An aspartate juts from a loop of the target, a DUF1508 domain-containing protein from Apibacter, and the starting nanobody gathers around it. We will mutate that nanobody, comparing each trial with the baseline, the best design so far. All structures, and all calls on whether binding rises, falls or holds, come from computation rather than measurement.

Target: MIYPRNNKKFYFEIDKNEDNLFYFQLKDEEGNIYLERGAYTYKTNCKHGIKSVIRNSKNRERFIIKQASNKKWTCSLTAGNGRAIAFTPYFKTKFRIEKFVEDLPRKVHLAKFSDKTKRIPQWTINN

Starting nanobody: DVQLQASGGGSVQAGGSLRLSCVASQNVLPFFAVGWYRQVPGSQRERVALIADGIITYAGSVEGRFTISRDNAKNSIYLQMNNLKPEDSAVYYCRAHRARGYWGQGTQVTVSS

Computed backbone of the complex, before any changes:
Amino acid sequence: MIYPRNNKKFYFEIDKNEDNLFYFQLKDEEGNIYLERGAYTYKTNCKHGIKSVIRNSKNRERFIIKQASNKKWTCSLTAGNGRAIAFTPYFKTKFRIEKFVEDLPRKVHLAKFSDKTKRIPQWTINN
Amino acid sequence: DVQLQASGGGSVQAGGSLRLSCVASQNVLPFFAVGWYRQVPGSQRERVALIADGIITYAGSVEGRFTISRDNAKNSIYLQMNNLKPEDSAVYYCRAHRARGYWGQGTQVTVSS
């Protein structure tokens, strides 16, 4: 029996935080977070950030795995100028972050787009 | 988890200056939006200064008098407050955030007439 590949759907989601600043997250339909960046004052800069992630994720050299000062492991994705453009969650071991990052280019490639801020019209959200 | 420690508050006469500092527990601060907020008892917390993706903004009530800055090598955020007025009296908080935010402990600023 051939087991089909995971058909899980992935999304770059733009939303606002509680300070009314924009951020994006690469998520699956279960709400697991794979990459994030923010906060931005302007949505256009947030959208440019997503485009930068899509472009740079094709180059595995731009995924930089580091141990943070809390002893956990994380990965940043960088642009060609070395600037960090997105971050993974933290992991307890280097092995786990390495396995996690190995599949990130595929998830980025498959991701669709969702802008949650377009569904919040006048006066319905304050806060 | 990012922990923030604010300091530098105190008492000053109107027209005086104070400099607040906020130190982060981790060197991830360059990848966060950072800001200063203030609150008087019975009111909502007000954002007075913000750095987000290299863009600096101020509340209109403090523009020209307050300056936010960041020193990434020291994991620190600063608020230089000049020409202080009695209405600037509040507890001041630093904040670092992306999708989720982290607050520092408050530091009291008191400006007397």
């Amino acid at each position: 029996m051939i087991y089909p590949r995971n058909n899980k759907k992935f999304y770059f989601e733009i939303d606002k935080n509680e300070d009314n600043l924009f951020y994006f997250q690469l998520k699956d339909e279960e709400g697991n977070i794979y990459l994030e960046r923010g906060a931005y004052t302007y949505k256009t800069n947030c959208k440019h950030g997503i485009k930068s992630v899509i472009r740079n994720s094709k180059n595995r050299e731009r995924f930089i795995i580091k141990q943070a000062s809390n002893k956990k492991w994380t990965c940043s994705l960088t642009a060609g100028n070395g600037r960090a453009i997105a971050f993974t969650p933290y992991f307890k071991t280097k092995f786990r972050i390495e396995k996690f990052v190995e599949d990130l280019p595929r998830k980025v490639h498959l991701a669709k787009f969702s802008d949650k801020t377009k569904r919040i019209p006048q006066w319905t959200i304050n806060n | 988890d990012v922990q923030l420690q604010a300091s530098g508050g105190g008492s000053v006469q109107a027209g005086g200056s104070l400099r607040l500092s906020c130190v982060a527990s981790q060197n991830v601060l360059p990848f966060f939006a950072v800001g200063w907020y203030r609150q008087v008892p019975g009111s909502q917390r007000e954002r007075v200064a913000l750095i987000a993706d290299g863009i600096i903004t101020y509340a209109g009530s403090v523009e020209g008098r307050f300056t936010i800055s960041r020193d990434n090598a020291k994991n620190s955020i600063y608020l230089q407050m000049n020409n202080l007025k009695p209405e600037d009296s509040a507890v001041y908080y630093c904040r670092a955030h992306r999708a989720r935010g982290y607050w520092g402990q408050g530091t009291q600023v008191t400006v007397s007439s």

Numbering runs sequentially along each chain rather than following an antibody scheme. Mutations are always in the nanobody, and the residues they contact belong to the target, including that aspartate, D19.

## Trial 1: Positions 97 and 98

Problem: In CDR3, H97 hydrogen-bonds to the target's N17 and lies against D19 and L21. R98 forms a salt bridge with E36, rests on G38 and bonds to N17 through its backbone. What does H97S+R98K do to predicted affinity?

Solution: It raises it, giving a new baseline. S97 hydrogen-bonds to D19, while K98 keeps the arginine's contacts and also packs against E36. A small hydroxyl may suit the aspartate, but neither mutation can be credited alone.

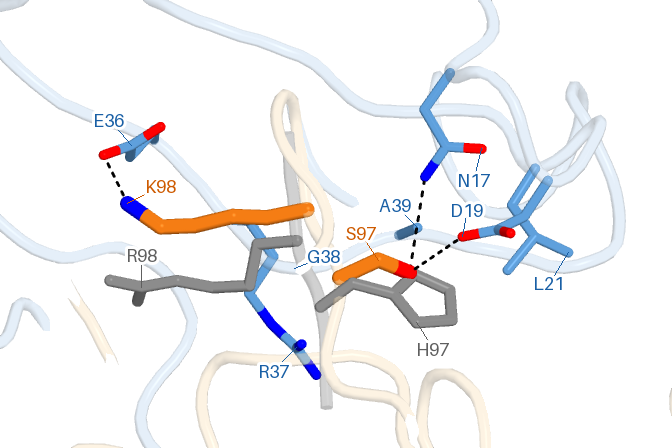
H97S+R98K near the target's N17, D19 and E36, with old side chains gray, new ones orange and target residues blue. Only one of the repeated predictions is pictured each time, with dashes for its possible hydrogen bonds; only those that persist from model to model count as bonds in the text.

## Trial 2: Position 97

Problem: S97 now hydrogen-bonds to the target's D19. What verdict would you give S97D?

Solution: Neutral; predicted binding is flat, and serine stays. D97 bonds to N17, touches L21 and pairs backbones with A39, perhaps offsetting the repulsion from D19's nearby negative charge.

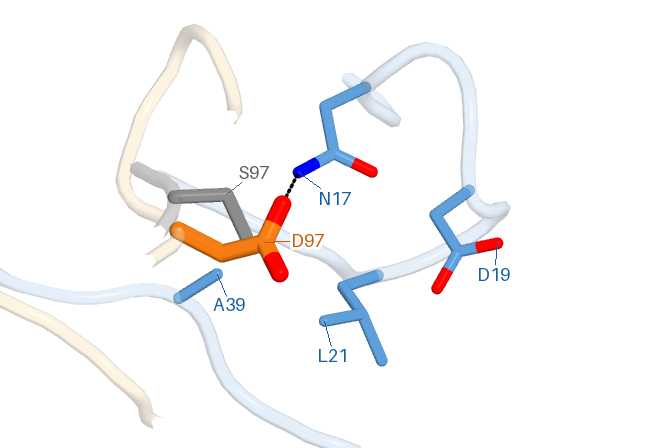
S97D with the target's N17, D19, L21 and A39.

## Trial 3: Positions 50 and 95

Problem: L50 in CDR2 rests on the target's L21, and R95 in CDR3 forms salt bridges with E18 and D19. How does L50D+R95L look for binding?

Solution: Very poor: modelled binding drops sharply. D50 hydrogen-bonds to T41, but L95 only grazes D19 and L21, and the nanobody's Y37, R47 and S97 lose their bonds to D19. Removing a positive charge and adding a negative one probably suits this acidic loop badly.

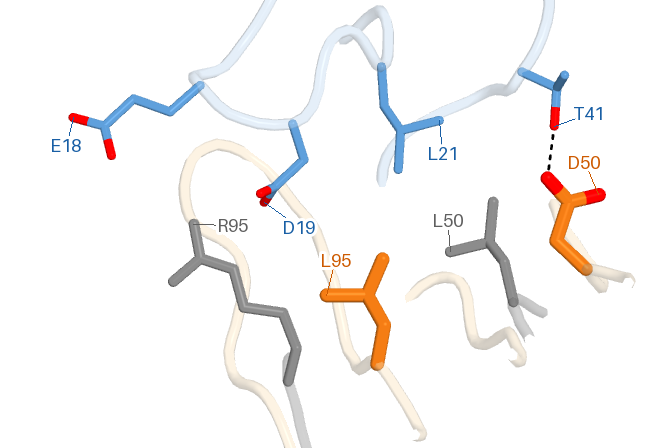
L50D+R95L with the target's E18, D19, L21 and T41.

## Trial 4: Positions 33 and 54

Problem: A33 in CDR1 sits against the target's A39, while G54 in CDR2 just brushes R83. What does A33V+G54L do to affinity?

Solution: It lowers predicted affinity greatly. V33 touches L21 and A39, and L54 meets R83, but the nanobody's A52 leaves Y40. Added bulk or the loss of a flexible glycine may unsettle the fit.

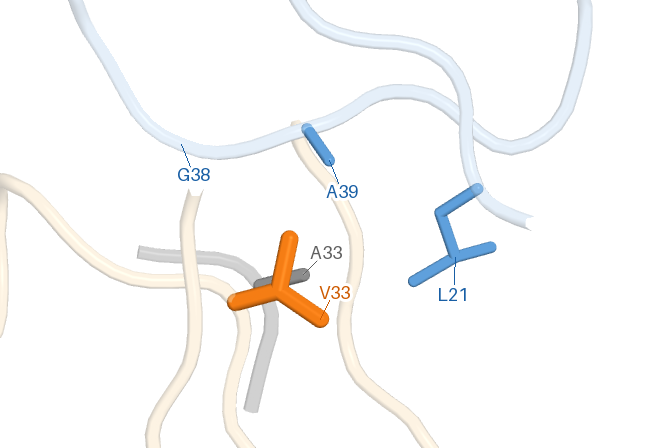
A33V with the target's L21, G38 and A39.

## Trial 5: Position 33

Problem: What is your verdict on A33M, which lengthens the side chain resting on the target's A39?

Solution: Unfavourable; computed binding goes down. M33 reaches D19 and L21 instead, and the nanobody's L50 loses L21. Methionine seems to displace an existing contact, suggesting little spare room.

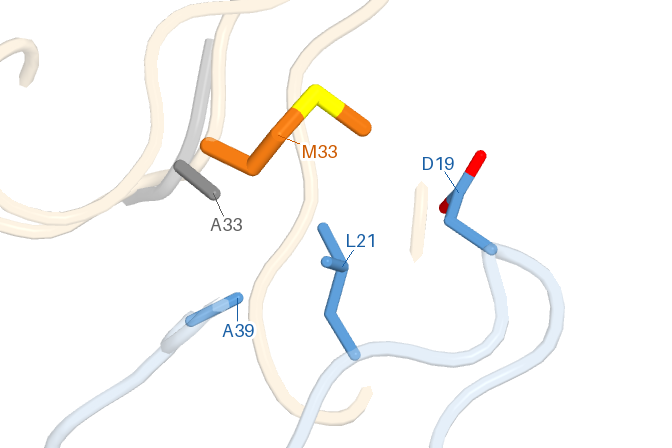
A33M with the target's D19, L21 and A39.

## Trial 6: Position 98

Problem: K98 lies along the target's E36 and G38, pairing its charge with E36. How does K98Y look?

Solution: Poor; binding is predicted to deteriorate. Y98 keeps the packing and the backbone bond to N17 but cannot form the salt bridge, the likeliest cost. The nanobody's A33 and A52 also lose contact with A39 and Y40, respectively.

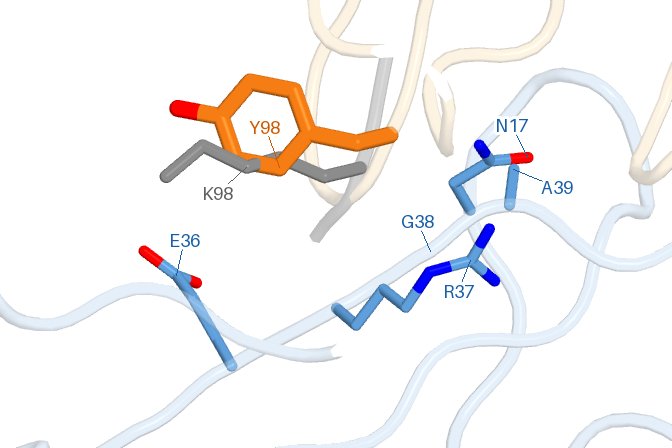
K98Y with the target's N17, E36 and G38.

## Trial 7: Positions 50 and 53

Problem: L50 touches the target's L21, while D53 in CDR2 forms salt bridges with R37 and R83 and leans on Y40. What does L50F+D53N do to affinity?

Solution: It cuts predicted affinity steeply. F50 covers D19 and L21, but neutral N53 gives up both arginines and only skims A39, T41 and N45. The lost charge is a plausible cause, though the larger ring may contribute.

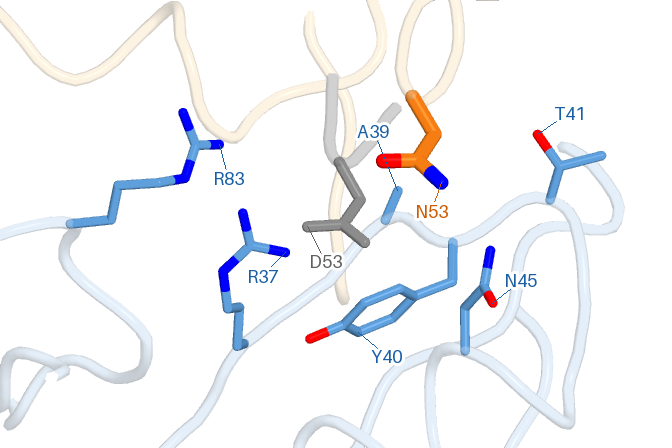
D53N with the target's R37, Y40, N45 and R83.

## Trial 8: Position 50

Problem: What verdict would you give L50I, which reshapes the side chain on the target's L21?

Solution: Neutral; computed binding holds level, and leucine stays. I50 still meets L21, so either aliphatic shape appears to serve.

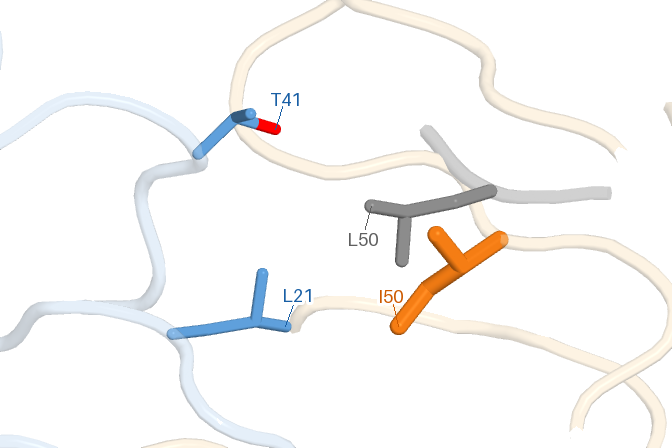
L50I with the target's L21 and T41.

## Trial 9: Position 55

Problem: I55 in CDR2 lies against the target's Y42. How does I55L look?

Solution: Unremarkable, with predicted binding about the same, so isoleucine stays. L55 keeps Y42 and adds T41; a similar hydrophobic side chain presumably covers the ring equally well.

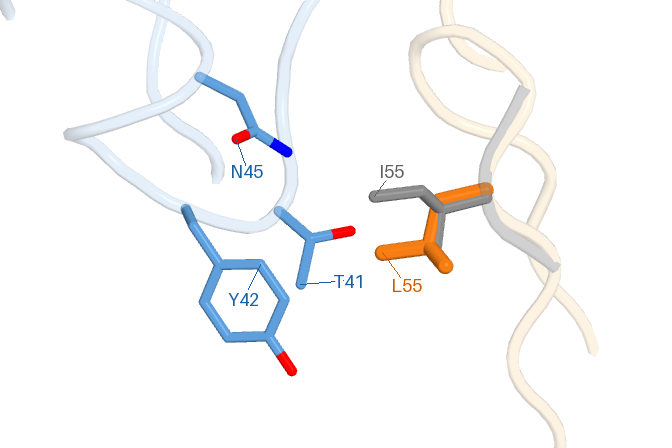
I55L with the target's T41, Y42 and N45.

## Trial 10: Positions 97 and 98

Problem: S97 hydrogen-bonds to the target's D19, and K98 pairs with E36. What does S97L+K98Y do to affinity?

Solution: It lowers expected affinity a great deal. L97 packs against D19 and L21, both polar links disappear, and the nanobody's D53 loses its salt bridge to R83. The drop exceeds that of K98Y alone, suggesting that leucine is a poor neighbour for D19.

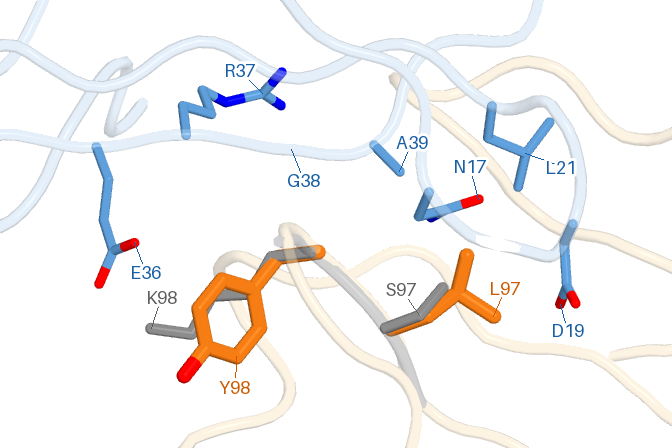
S97L+K98Y with the target's D19, L21 and E36.

## Trial 11: Positions 53 and 95

Problem: D53 pairs with the target's R37 and R83, and R95 with E18 and D19. What is your verdict on D53F+R95F?

Solution: Strongly unfavourable; predicted binding collapses, and the nanobody cannot be placed reliably. There are no contacts to interpret, but phenylalanine can replace neither charge.

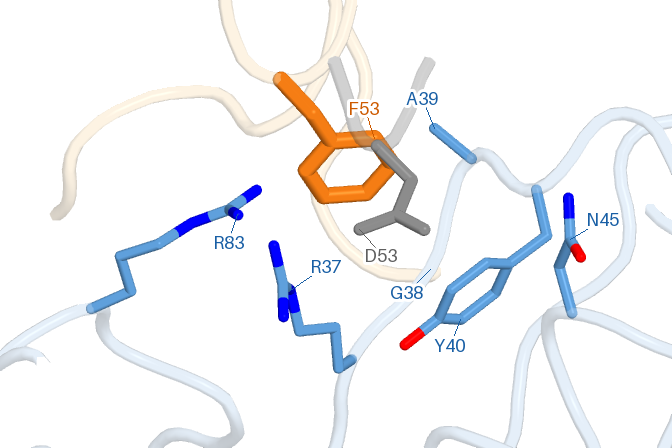
D53F with the target's R37, Y40 and R83.

## Trial 12: Position 95

Problem: How does R95P look, changing only the partner of the target's E18 and D19?

Solution: Very poor; modelled binding falls steeply, with no trustworthy binding mode. Proline removes the charge and may also distort the backbone at the base of CDR3, so the salt bridges need not be the whole explanation.

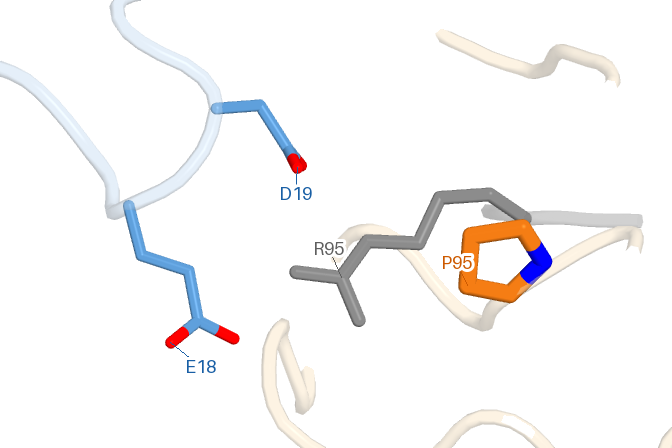
R95P laid onto the baseline's pose, with the target's E18 and D19.

## Trial 13: Position 30

Problem: P30 in CDR1 makes only glancing contact with the target's R37. What does P30R do to affinity?

Solution: It raises predicted affinity and joins the baseline. R30 merely brushes S76, so its own contacts do not explain the gain. The nanobody's S97 acquires a backbone bond with A39, and removing proline may let the loops settle differently.

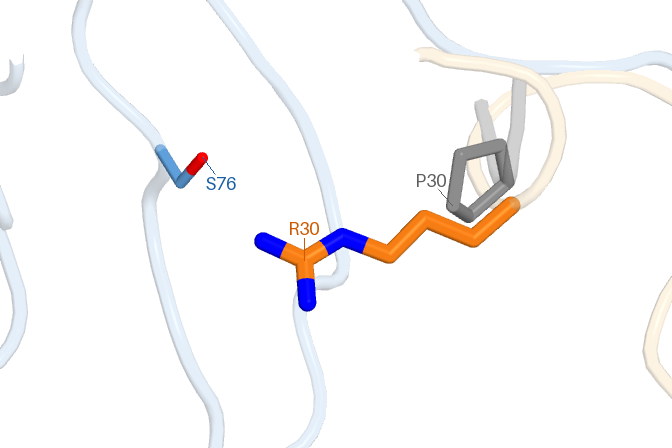
P30R with the target's S76.

## Trial 14: Position 99

Problem: A99 in CDR3 rests on the target's Y23. What verdict would you give A99F?

Solution: Unfavourable; computed binding declines. F99 spreads across Y23, E36 and R37, but the nanobody's F31 loses its backbone bond to G38 and A33 leaves A39. The ring may prop the surfaces apart.

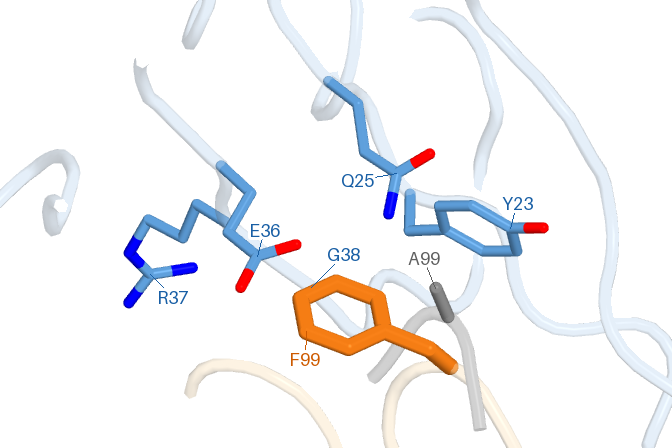
A99F with the target's Y23, E36 and R37.

## Trial 15: Position 52

Problem: A52 in CDR2 sits against the target's Y40. How does A52L look?

Solution: Very poor; predicted binding is much weaker. L52 meets L21 and A39, and the nanobody shifts. Its R30 reaches T74, T88 and Y90, but F31 loses G38 and F87, and A33 loses A39. Leucine is probably too large for the original fit.

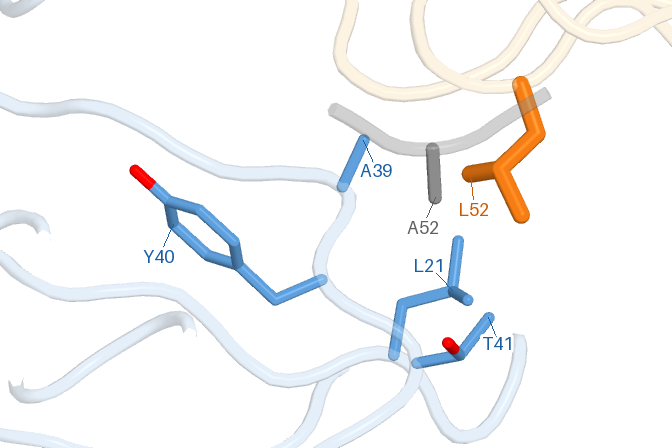
A52L with the target's L21, A39 and Y40.

## Trial 16: Position 99

Problem: What does A99G, removing the methyl group that touches the target's Y23, do to affinity?

Solution: It lowers it in the prediction. G99 only skims Y23 and its neighbours, and may loosen the loop. With phenylalanine also worse, alanine seems to fill this space well.

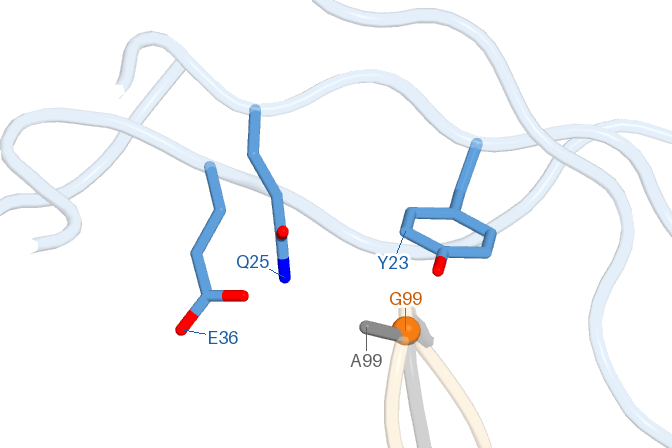
A99G with the target's Y23, Q25 and E36.

## Trial 17: Position 32

Problem: F32 in CDR1 scarcely reaches the target's G38. What is your verdict on F32V?

Solution: Favourable; predicted binding goes up, and V32 enters the baseline. It nestles against R37, G38, A39 and Y40, taking over the backbone bond to G38 from the nanobody's F31. The smaller side chain apparently lets CDR1 reseat: the nanobody's S25 bonds to S69, Q26 to Y90, and R30 to T74, T88 and Y90. These gains seem to outweigh F31 leaving F87 and the nanobody's Y37 losing its bond to D19.

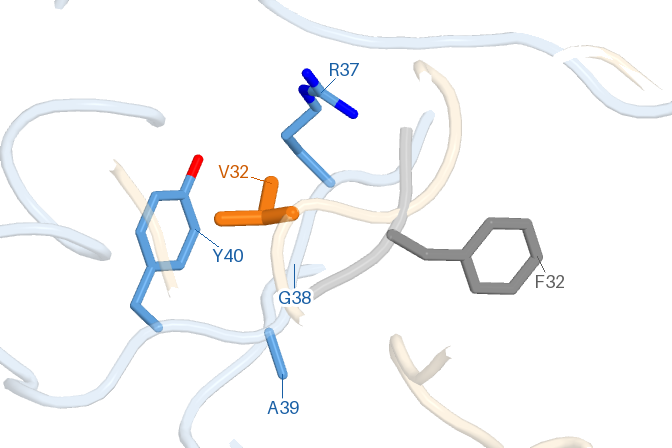
F32V with the target's R37, G38, A39 and Y40.

## Trial 18: Positions 53 and 97

Problem: D53 now touches the target's Y40, hydrogen-bonds to N45 and pairs with R83, while S97 bonds to D19 and A39. How does D53G+S97D look?

Solution: Very poor; expected binding plunges, and no dependable pose emerges. S97D was tolerated earlier, which points toward the loss of D53, although the baseline has changed since then.

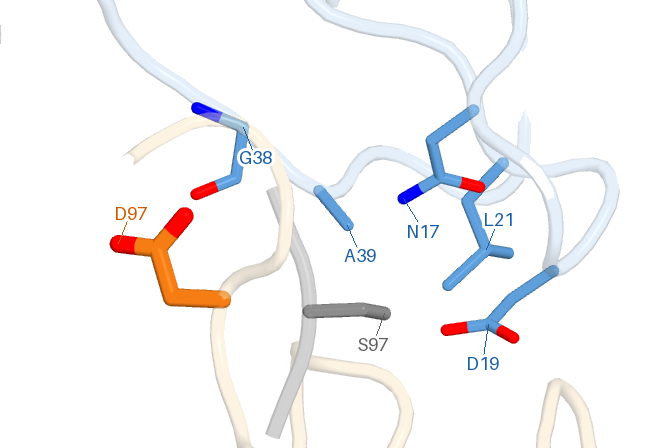
S97D with the target's N17, D19 and A39.

## Trial 19: Positions 30 and 55

Problem: R30 lies on the target's F87 and Y90 and hydrogen-bonds to R37, T74, T88 and Y90. I55 rests on Y42. What does R30Q+I55S do to affinity?

Solution: It lowers predicted affinity sharply. Q30 retains only F87, and S55 has no lasting contact. Both shorter side chains surrender interactions, so either could account for the drop.

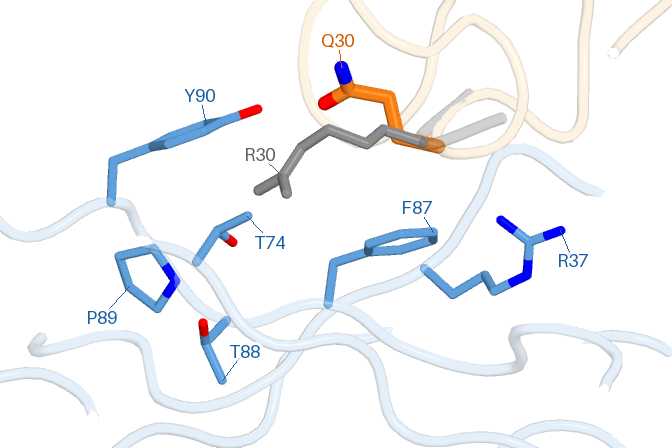
R30Q with the target's T74, F87, T88 and Y90.

## What this target wants

The best design is the baseline from trial 17, carrying P30R+F32V+H97S+R98K. It is predicted to bind far better than the starting nanobody, with a confidently modelled interface.

Final nanobody: DVQLQASGGGSVQAGGSLRLSCVASQNVLRFVAVGWYRQVPGSQRERVALIADGIITYAGSVEGRFTISRDNAKNSIYLQMNNLKPEDSAVYYCRASKARGYWGQGTQVTVSS

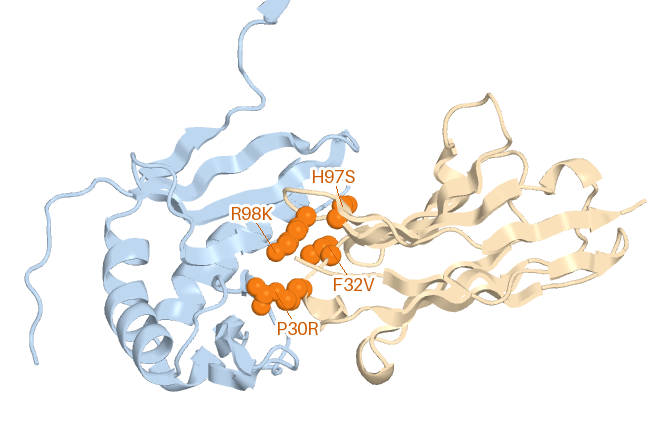
The final complex, with the target pale blue, the nanobody pale orange and side chains that differ from the start as orange spheres.

The predictions favor charges matched to each patch: the nanobody's R95 against the target's E18 and D19, K98 against E36, and D53 against R83. Every design lacking one of these charges fares worse, although D53 is only ever changed alongside another residue. Position 97 does well with a small polar side chain near D19.

In CDR1, they favor a compact valine at 32, lying along the target's R37 to Y40, and an arginine at 30, which in that arrangement reaches T74, F87, T88 and Y90. In CDR2, either leucine or isoleucine serves at 50, against the target's L21, and at 55, against Y42.

They favor keeping alanine at nanobody positions 33, 52 and 99. Avoid enlarging these residues, trimming 99 to glycine, or trading charged partners for hydrophobic ones. On this surface, a bigger side chain often gains contacts of its own while costing its neighbours theirs.